The surface this binder covers is built from helices and adjoining loops of a response regulator from a Bacteroidota bacterium. It mixes nonpolar methionine, isoleucine and leucine side chains with acidic and basic ones.

Target sequence: MKIMIVDDNAGMREMIRDIACRTSDEVVECSDGGTAVTEFGRFRPDTVLMDIEMKGMDGFTAAGHITNIDPAARIIFVTSHNTSAFRTKAKLLHVTGFVCKDRLSDLLTLLERTPSSTPSSEEERS

The binder is a nanobody, which starts as: QVQLQESGGGLVQAGGSLRLSCAASGRTSNIRLMAWFRQTPGKEREFVAAINLRNDFTLYADSVKGRLTISRGNAKNTVSLQMNVLKPDDTAVYYCAAFQKIGDKRYLYWGQGTQVTVSS

Predicted starting complex, target first:
């Protein structure tokens, strides 16, 4: 899978990558919304994992631009704040999903990957 | 399998401090991060703090920033939670969690929990 991770914090991007990504994935990391929009056209990711609150272009604005490039773009917001305003705005943009940073394991479900909560899970291969 | 053992919980007065500890044992290779969660009766388990064991990046819930500090313990695959300026709202069962990634297999382990009670 081709995955784009957009968050202005490098440590946060690394934590998201550790939880959500397989060794077989192609991963591009962006530190801001403007770069994410530019790299989207070049990289054409299968999924964009996008922070909302970023300096400069925020995640809602970036998602709007990406959706204009590709209306079928699969965008999952990954945010520190679970407000009703953010959820309402995400629904209006028809994004694929909305995950709080305090529940990063929920990314596995949205990526249609086997949950790691049970030790009996079979090993996944690329 | 990974086993997690919490310690350090107890009763403390508001404004006081506690230090929680969690040690991972068993097949502990490739534990990527360890974390603390807490739960009060009738509520969902709430994230408190996490540390990435490869690069020491830390993440905190907004409600605990500046008061609670996650760090590595003295032993390998041990973390601690220093809890300062405790409030009655911090009363909860505190659970340790460990995330292990072996190849593409992802495992999440939970401890049994340790009670922290903060009195007024």
């Amino acid at each position: 899978m081709k995955i784009m991770i957009v968050d202005d914090n490098a440590g946060m991007r690394e934590m998201i990558r550790d939880i959500a990504c397989r060794t077989s994935d192609e991963v591009v990391e962006c530190s801001d919304g403007g770069t994410a929009v530019t790299e989207f056209g070049r990289f054409r990711p299968d999924t964009v994992l996008m922070d909302i609150e970023m300096k400069g272009m925020d995640g809602f604005t970036a998602a709007g631009h990406i959706t204009n490039i590709d209306p079928a773009a699969r965008i999952i917001f990954v945010t520190s704040h679970n407000t009703s305003a953010f959820r309402t705005k995400a629904k209006l943009l028809h994004v694929t999903g909305f995950v709080c940073k305090d529940r990063l394991s929920d990314l596995l479900t949205l990526l249609e990957r086997t949950p790691s909560s049970t030790p009996s899970s079979e090993e996944e291969r690329s | 399998q990974v086993q997690l053992q919490e310690s350090g919980g107890g009763l403390v007065q508001a404004g006081g401090s506690l230090r929680l500890s969690c040690a991972a044992s068993g097949r502990t290779s490739n534990i990527r991060l360890m974390a603390w969660f807490r739960q009060t009766p009738g509520k969902e388990r709430e994230f408190v703090a996490a540390i990435n064991l490869r690069n020491d990046f830390t993440l905190y819930a907004d409600s605990v920033k500046g008061r609670l500090t996650i760090s590595r313990g003295n032993a390998k695959n041990t973390v601690s939670l220093q809890m300062n300026v405790l409030k009655p709202d911090d009363t909860a069962v505190y659970y340790c969690a460990a995330f292990q990634k072996i190849g593409d297999k992802r495992y999440l382990y939970w401890g049994q929990g340790t009670q922290v009670t903060v009195s007024s």

Numbering runs sequentially along each chain and follows no antibody scheme. All structures and binding effects here are model predictions, so experiments might show something different. Each variant is built from, and compared with, the best design so far, called the reference. Initially this is the starting nanobody.

Variant 1 is L33→D + N52→G + F57→D, and predicted affinity falls sharply. In the reference, L33 in CDR1 rests on target M15, F57 in CDR2 covers target N9, G11, M12 and M15, and N52 only grazes target E14 and D18. The variant cannot be placed reliably, so its contacts are unknown. Putting carboxylates where nonpolar side chains meet methionines is a likely cost.

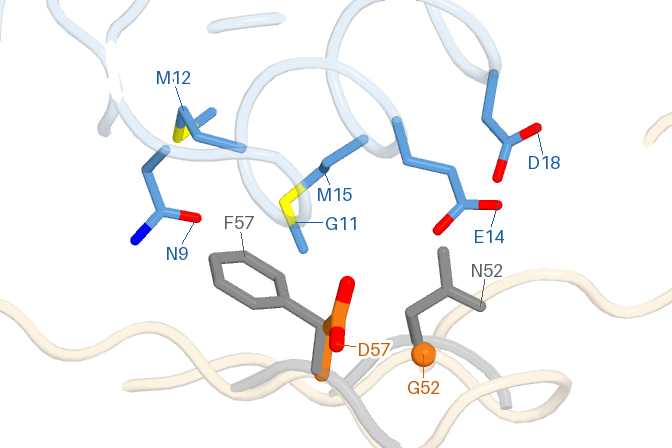
F57→D and N52→G laid onto the reference pose, with old side chains gray, new ones orange, and target residues, including M12, E14, M15 and D18, blue. Dashes in these pictures mark polar contacts in a single prediction; a bond that most other predictions lack is treated as absent in the text.

With variant 2, R32→F + F57→L + D104→E, predicted affinity falls. Binder R32 forms a salt bridge with target D18, which phenylalanine cannot do. D104 in CDR3 lies against target R22 and hydrogen bonds to target T23; glutamate keeps the charge but carries it farther out. Leucine at 57 offers less surface than the ring. No dependable pose shows which change matters.

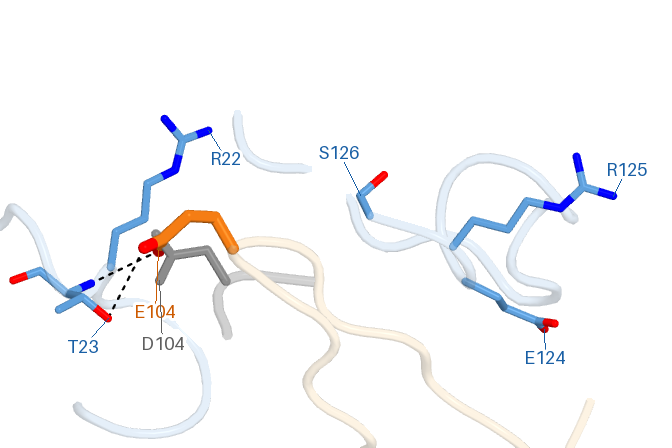
D104→E beside target R22, T23 and the tail residues E124 to S126.

Variant 3, D104→T + Y107→F + L108→I, brings a large fall in predicted affinity. Binder Y107 and L108 have no stable contact with the target, so suspicion rests on losing the aspartate that bonds to target T23. The binding mode is uncertain, however, and the other two edits could alter the shape of CDR3.

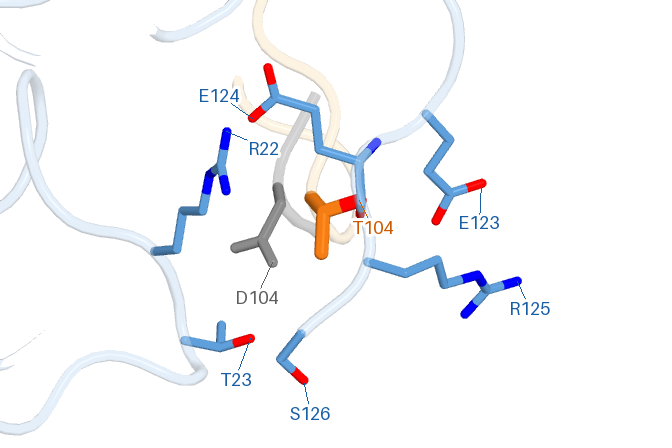
D104→T laid onto the reference pose, near target R22, T23 and E123 to S126.

Variant 4 combines L33→V + F57→M + D104→H, and predicted affinity falls steeply. The edits shorten a side chain touching target M15, replace the ring over target M12 with a flexible chain, and remove the negative charge beside target R22. Three contact sites change at once, and without a trustworthy structure their effects cannot be separated.

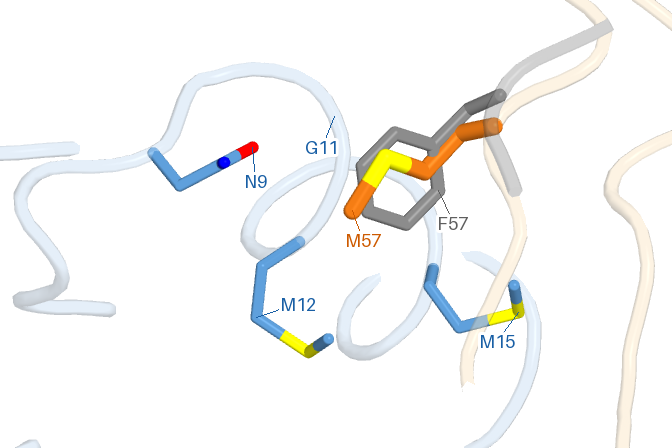
F57→M with target N9, G11, M12 and M15.

Variant 5 is the single edit F99→A. Predicted affinity falls. In the reference, this CDR3 ring sits against target I19. Although the variant's placement is unresolved, alanine's methyl group probably leaves that nonpolar patch poorly covered.

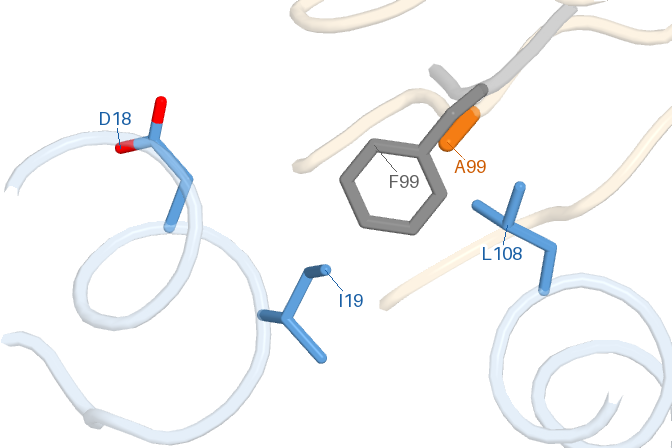
F99→A with target D18, I19 and L108.

For variant 6, L33→V + R54→S + Y107→D, predicted affinity rises. V33 keeps the contact with target M15. S54 gives up the arginine's salt bridge to target D18 and only brushes the surface, while D107 gains a salt bridge to R125 in the target's tail. The binder shifts: N52 now meets target M15, and the G103 backbone bonds to target T23, although F57 leaves target N9. Either the new charge pair or the new seating could explain the gain. All three edits carry forward in the new reference.

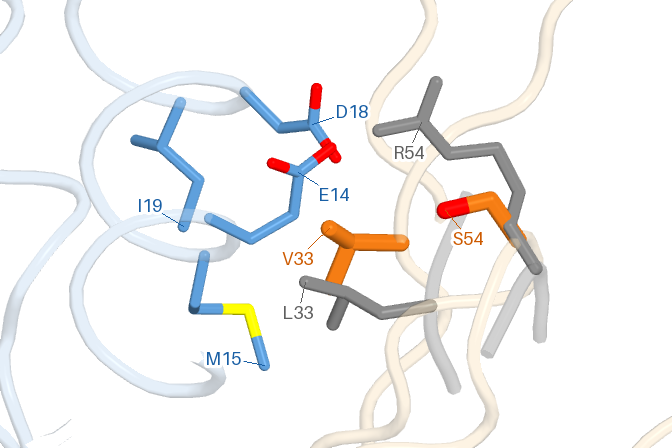
L33→V and R54→S with target E14, M15, D18 and I19.

Variant 7 makes N52→L + K101→D + D104→Q, and predicted affinity falls a long way. Binder K101 donates hydrogen bonds to the target backbone at R17, D18 and C21, where a helix ends. Such exposed carbonyls suit a positive amine; aspartate cannot bond to them and merely touches target T23. L52 trades a hydrogen bond to target D18 for packing, Q104 loses the bonds to target S24, and the pose moves. Charge reversal is a plausible main cause.

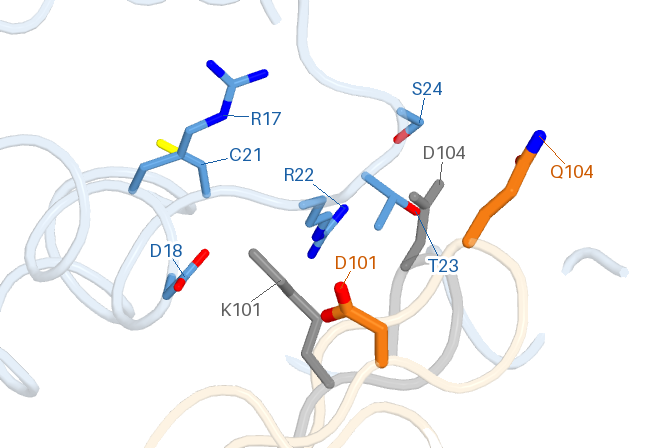
D104→Q and K101→D with target R17, D18 and C21 to S24.

In variant 8, L59→S + F99→Y + R106→A, predicted affinity falls heavily. In the reference, L59 touches target M12, and F99 lies on target I19 and L108. R106 bonds to the backbone of target A20 and pairs with target E112. No reliable pose emerges, but the edits make two nonpolar contacts more polar and remove a long hydrogen bond donor, any of which could hurt.

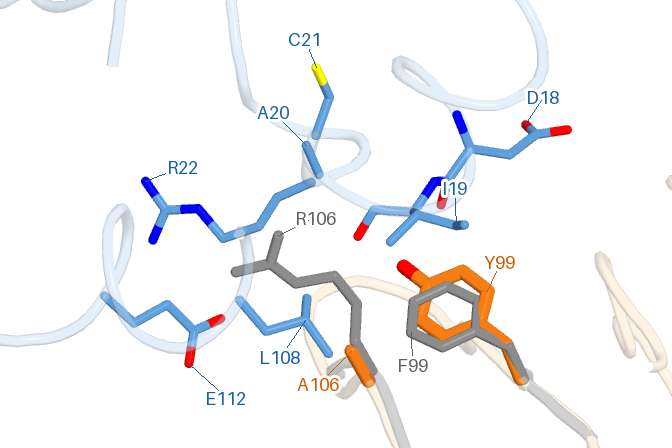
R106→A and F99→Y laid onto the reference pose, near target I19, A20, R22, L108 and E112.

Variant 9 changes only R106→K, and predicted affinity rises. Arginine pairs with target E112 but also sits close to the positive target R22. Lysine loses both the salt bridge and that unfavorable approach, and bonds to the target backbone at I19 and L108 as well as A20. Elsewhere, V33 reaches target I19, and F47 and F99 reach target L104. Less repulsion and closer seating apparently outweigh the lost charge pair. This variant becomes the reference.

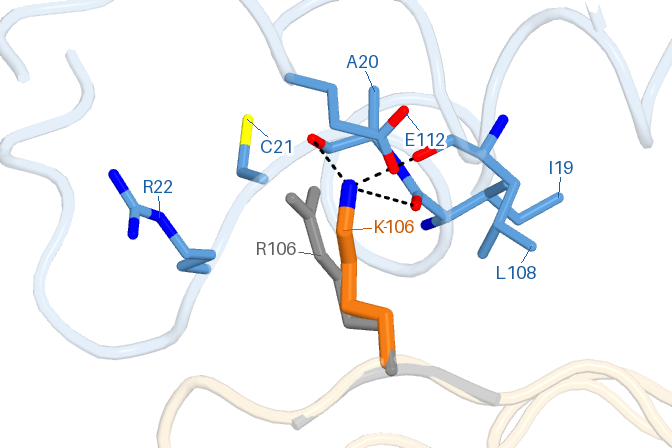
R106→K with target I19 to R22, L108 and E112.

Variant 10 is R32→K + K101→N + K106→Y, and the fall in predicted affinity is large. The reference uses R32 to pair with target D18, and both lysines to bond to the target backbone. Asparagine is shorter and neutral, while tyrosine is bulky and neutral, so neither is likely to stand in for a lysine. This remains an inference, since the modelled complex is unreliable.

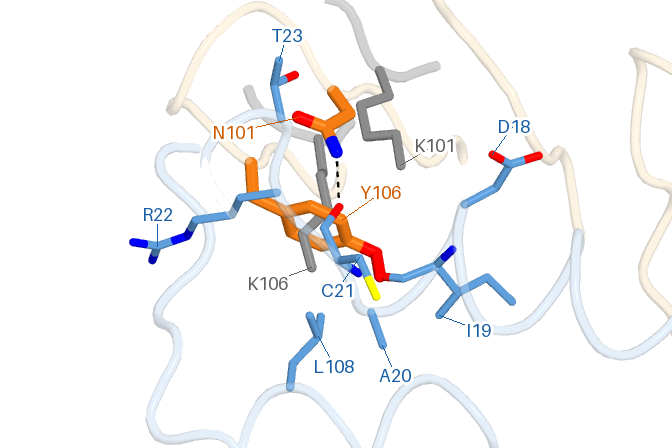
K106→Y and K101→N with target D18 to T23 and L108.

With variant 11, V33→I, predicted affinity falls. Isoleucine touches target M15 and I19 just as valine does, so the local contacts do not explain the result. Farther away, N55 gains a hydrogen bond to target E14, but F99 leaves target L104, K101 loses its bond to target R17, and G103 loses a bond to target T23. The extra carbon may disturb how the loops sit.

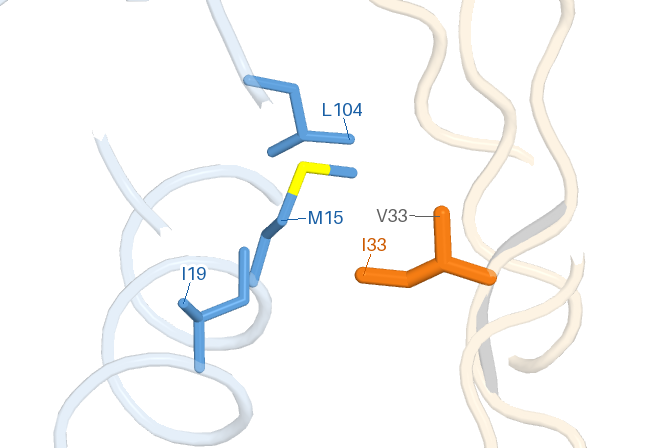
V33→I, with the reference binder laid onto the variant's pose, near target M15, I19 and L104.

Variant 12 combines N52→V + N55→S + K106→R, and predicted affinity rises. V52 exchanges a hydrogen bond to target D18 for packing against target E14 and M15. S55 bonds to target E14, which the asparagine hardly reaches, and S54 joins it. R106 keeps the lysine's backbone partners and regains the salt bridge to target E112. Since lysine beats arginine in the isolated comparison, the gain may come from CDR2, or arginine may fit better in this setting. The reference takes on all three edits.

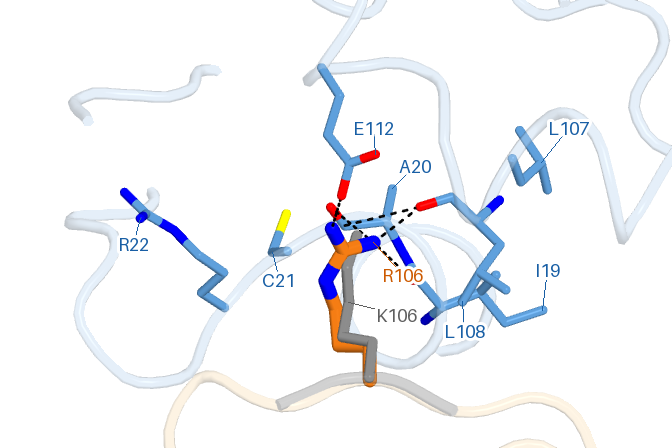
K106→R with target I19 to R22, L107, L108 and E112.

Variant 13, R32→L + V52→L + D104→E, sees predicted affinity fall sharply. L32 still touches target D18 but cannot pair with its charge. E104 keeps the bonds to the target backbone yet loses the one to the side chain of target S24. L52 has the same partners as valine, but the binder shifts and S55 lets go of target E14. The lost polar contacts probably contribute.

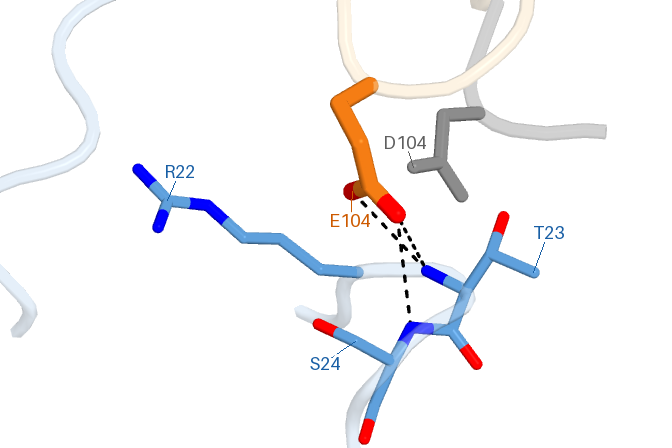
D104→E with target R22, T23 and S24.

Variant 14 makes L59→V + G103→D + L108→V. Predicted affinity falls steeply. V59 keeps target M15 and exchanges target K101 for M12, D103 preserves glycine's backbone bonds to target T23, and binder position 108 has little contact before or after. Some packing appears elsewhere, but V33 leaves target M15, and F47 and F99 leave target L104. The damage may therefore be indirect, through loosening of the nonpolar center.

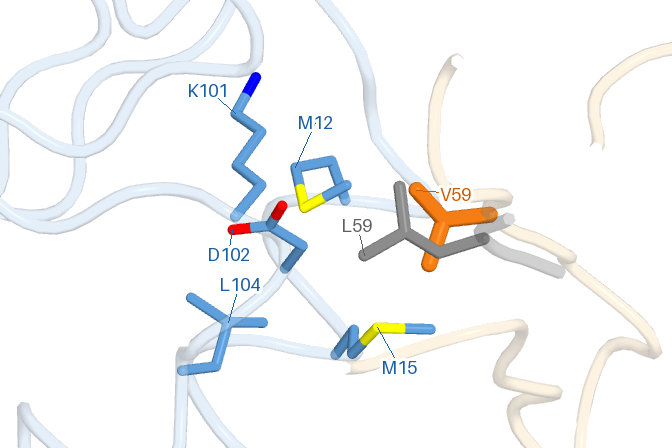
L59→V with target M12, M15, K101, D102 and L104.

For variant 15, R32→Y + D104→W + R106→Y, predicted affinity falls far below that of the reference. Aromatic rings replace the charged side chains that pair with target D18 and E112 and bond to target T23 and S24. The variant has no well-defined placement, but added bulk seems a poor substitute for charge and hydrogen bonding here.

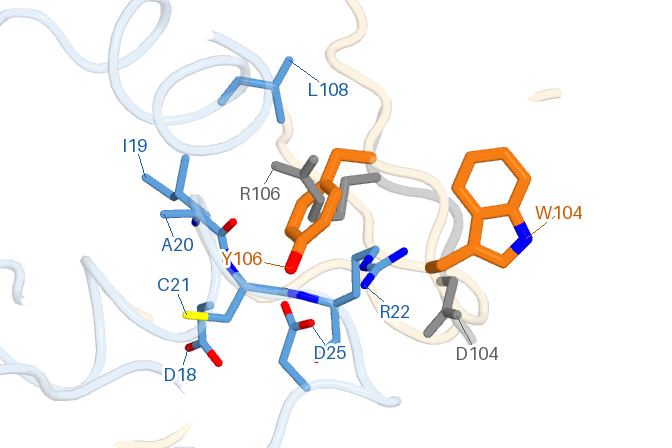
R106→Y and D104→W laid onto the reference pose, near target D18 to R22, D25 and L108.

Variant 16 is V52→D + S55→N + F99→L, and predicted affinity falls greatly. Aspartate at 52 would put a negative charge against target E14 and M15, where valine packs. The other edits remove the serine that bonds to target E14 and the ring that spans target I19 and L104. Repulsion and poorer packing are both plausible, though no credible pose confirms either.

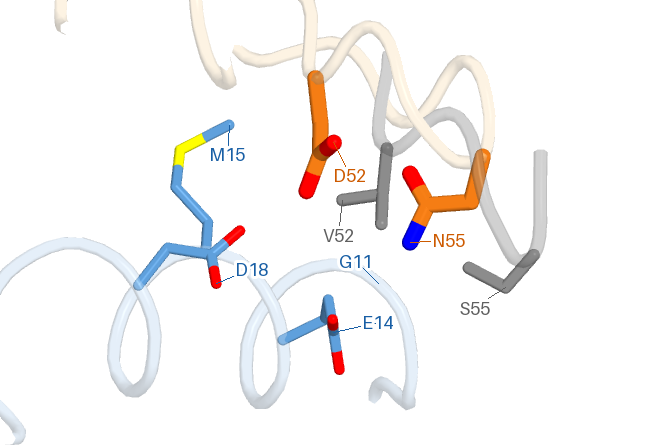
V52→D and S55→N with target G11, E14, M15 and D18.

The best design overall is variant 12, whose predicted affinity is far above the start and whose interface is modelled with confidence. Its net edits are L33→V + N52→V + R54→S + N55→S + Y107→D, with position 106 back at arginine.

Final sequence: QVQLQESGGGLVQAGGSLRLSCAASGRTSNIRVMAWFRQTPGKEREFVAAIVLSSDFTLYADSVKGRLTISRGNAKNTVSLQMNVLKPDDTAVYYCAAFQKIGDKRDLYWGQGTQVTVSS

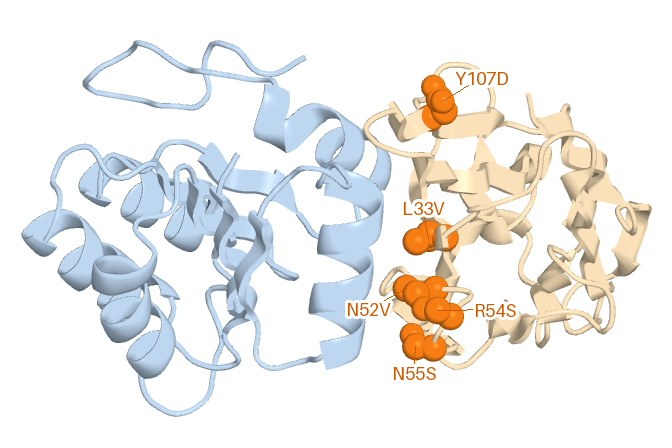
The whole final complex, with the target pale blue, the binder pale orange, and side chains that differ from the start as orange spheres.

Against this target, the predictions favor a nonpolar center over target M12, M15, I19 and L104. The binder supplies it with rings at F47, F57 and F99 and aliphatic side chains at V33, V52 and L59. Single edits show that size matters in both directions: phenylalanine is preferred to alanine at 99, but valine to isoleucine at 33.

Around that center, the predictions favor well-matched polar groups. Binder R32 pairs with target D18, and small hydroxyl side chains at 54 and 55 bond to target E14. Long, positive side chains at 101 and 106 reach the target's backbone carbonyls, with either lysine or arginine serving at 106, depending on context. Binder G103 and D104 hold the target loop at T23 and S24.

The changes to avoid, judged mostly from combined edits, are acidic side chains at binder positions 33, 52, 57 and 101, loss of positive charge at 32 or 106, and replacement of F57, F99 or D104.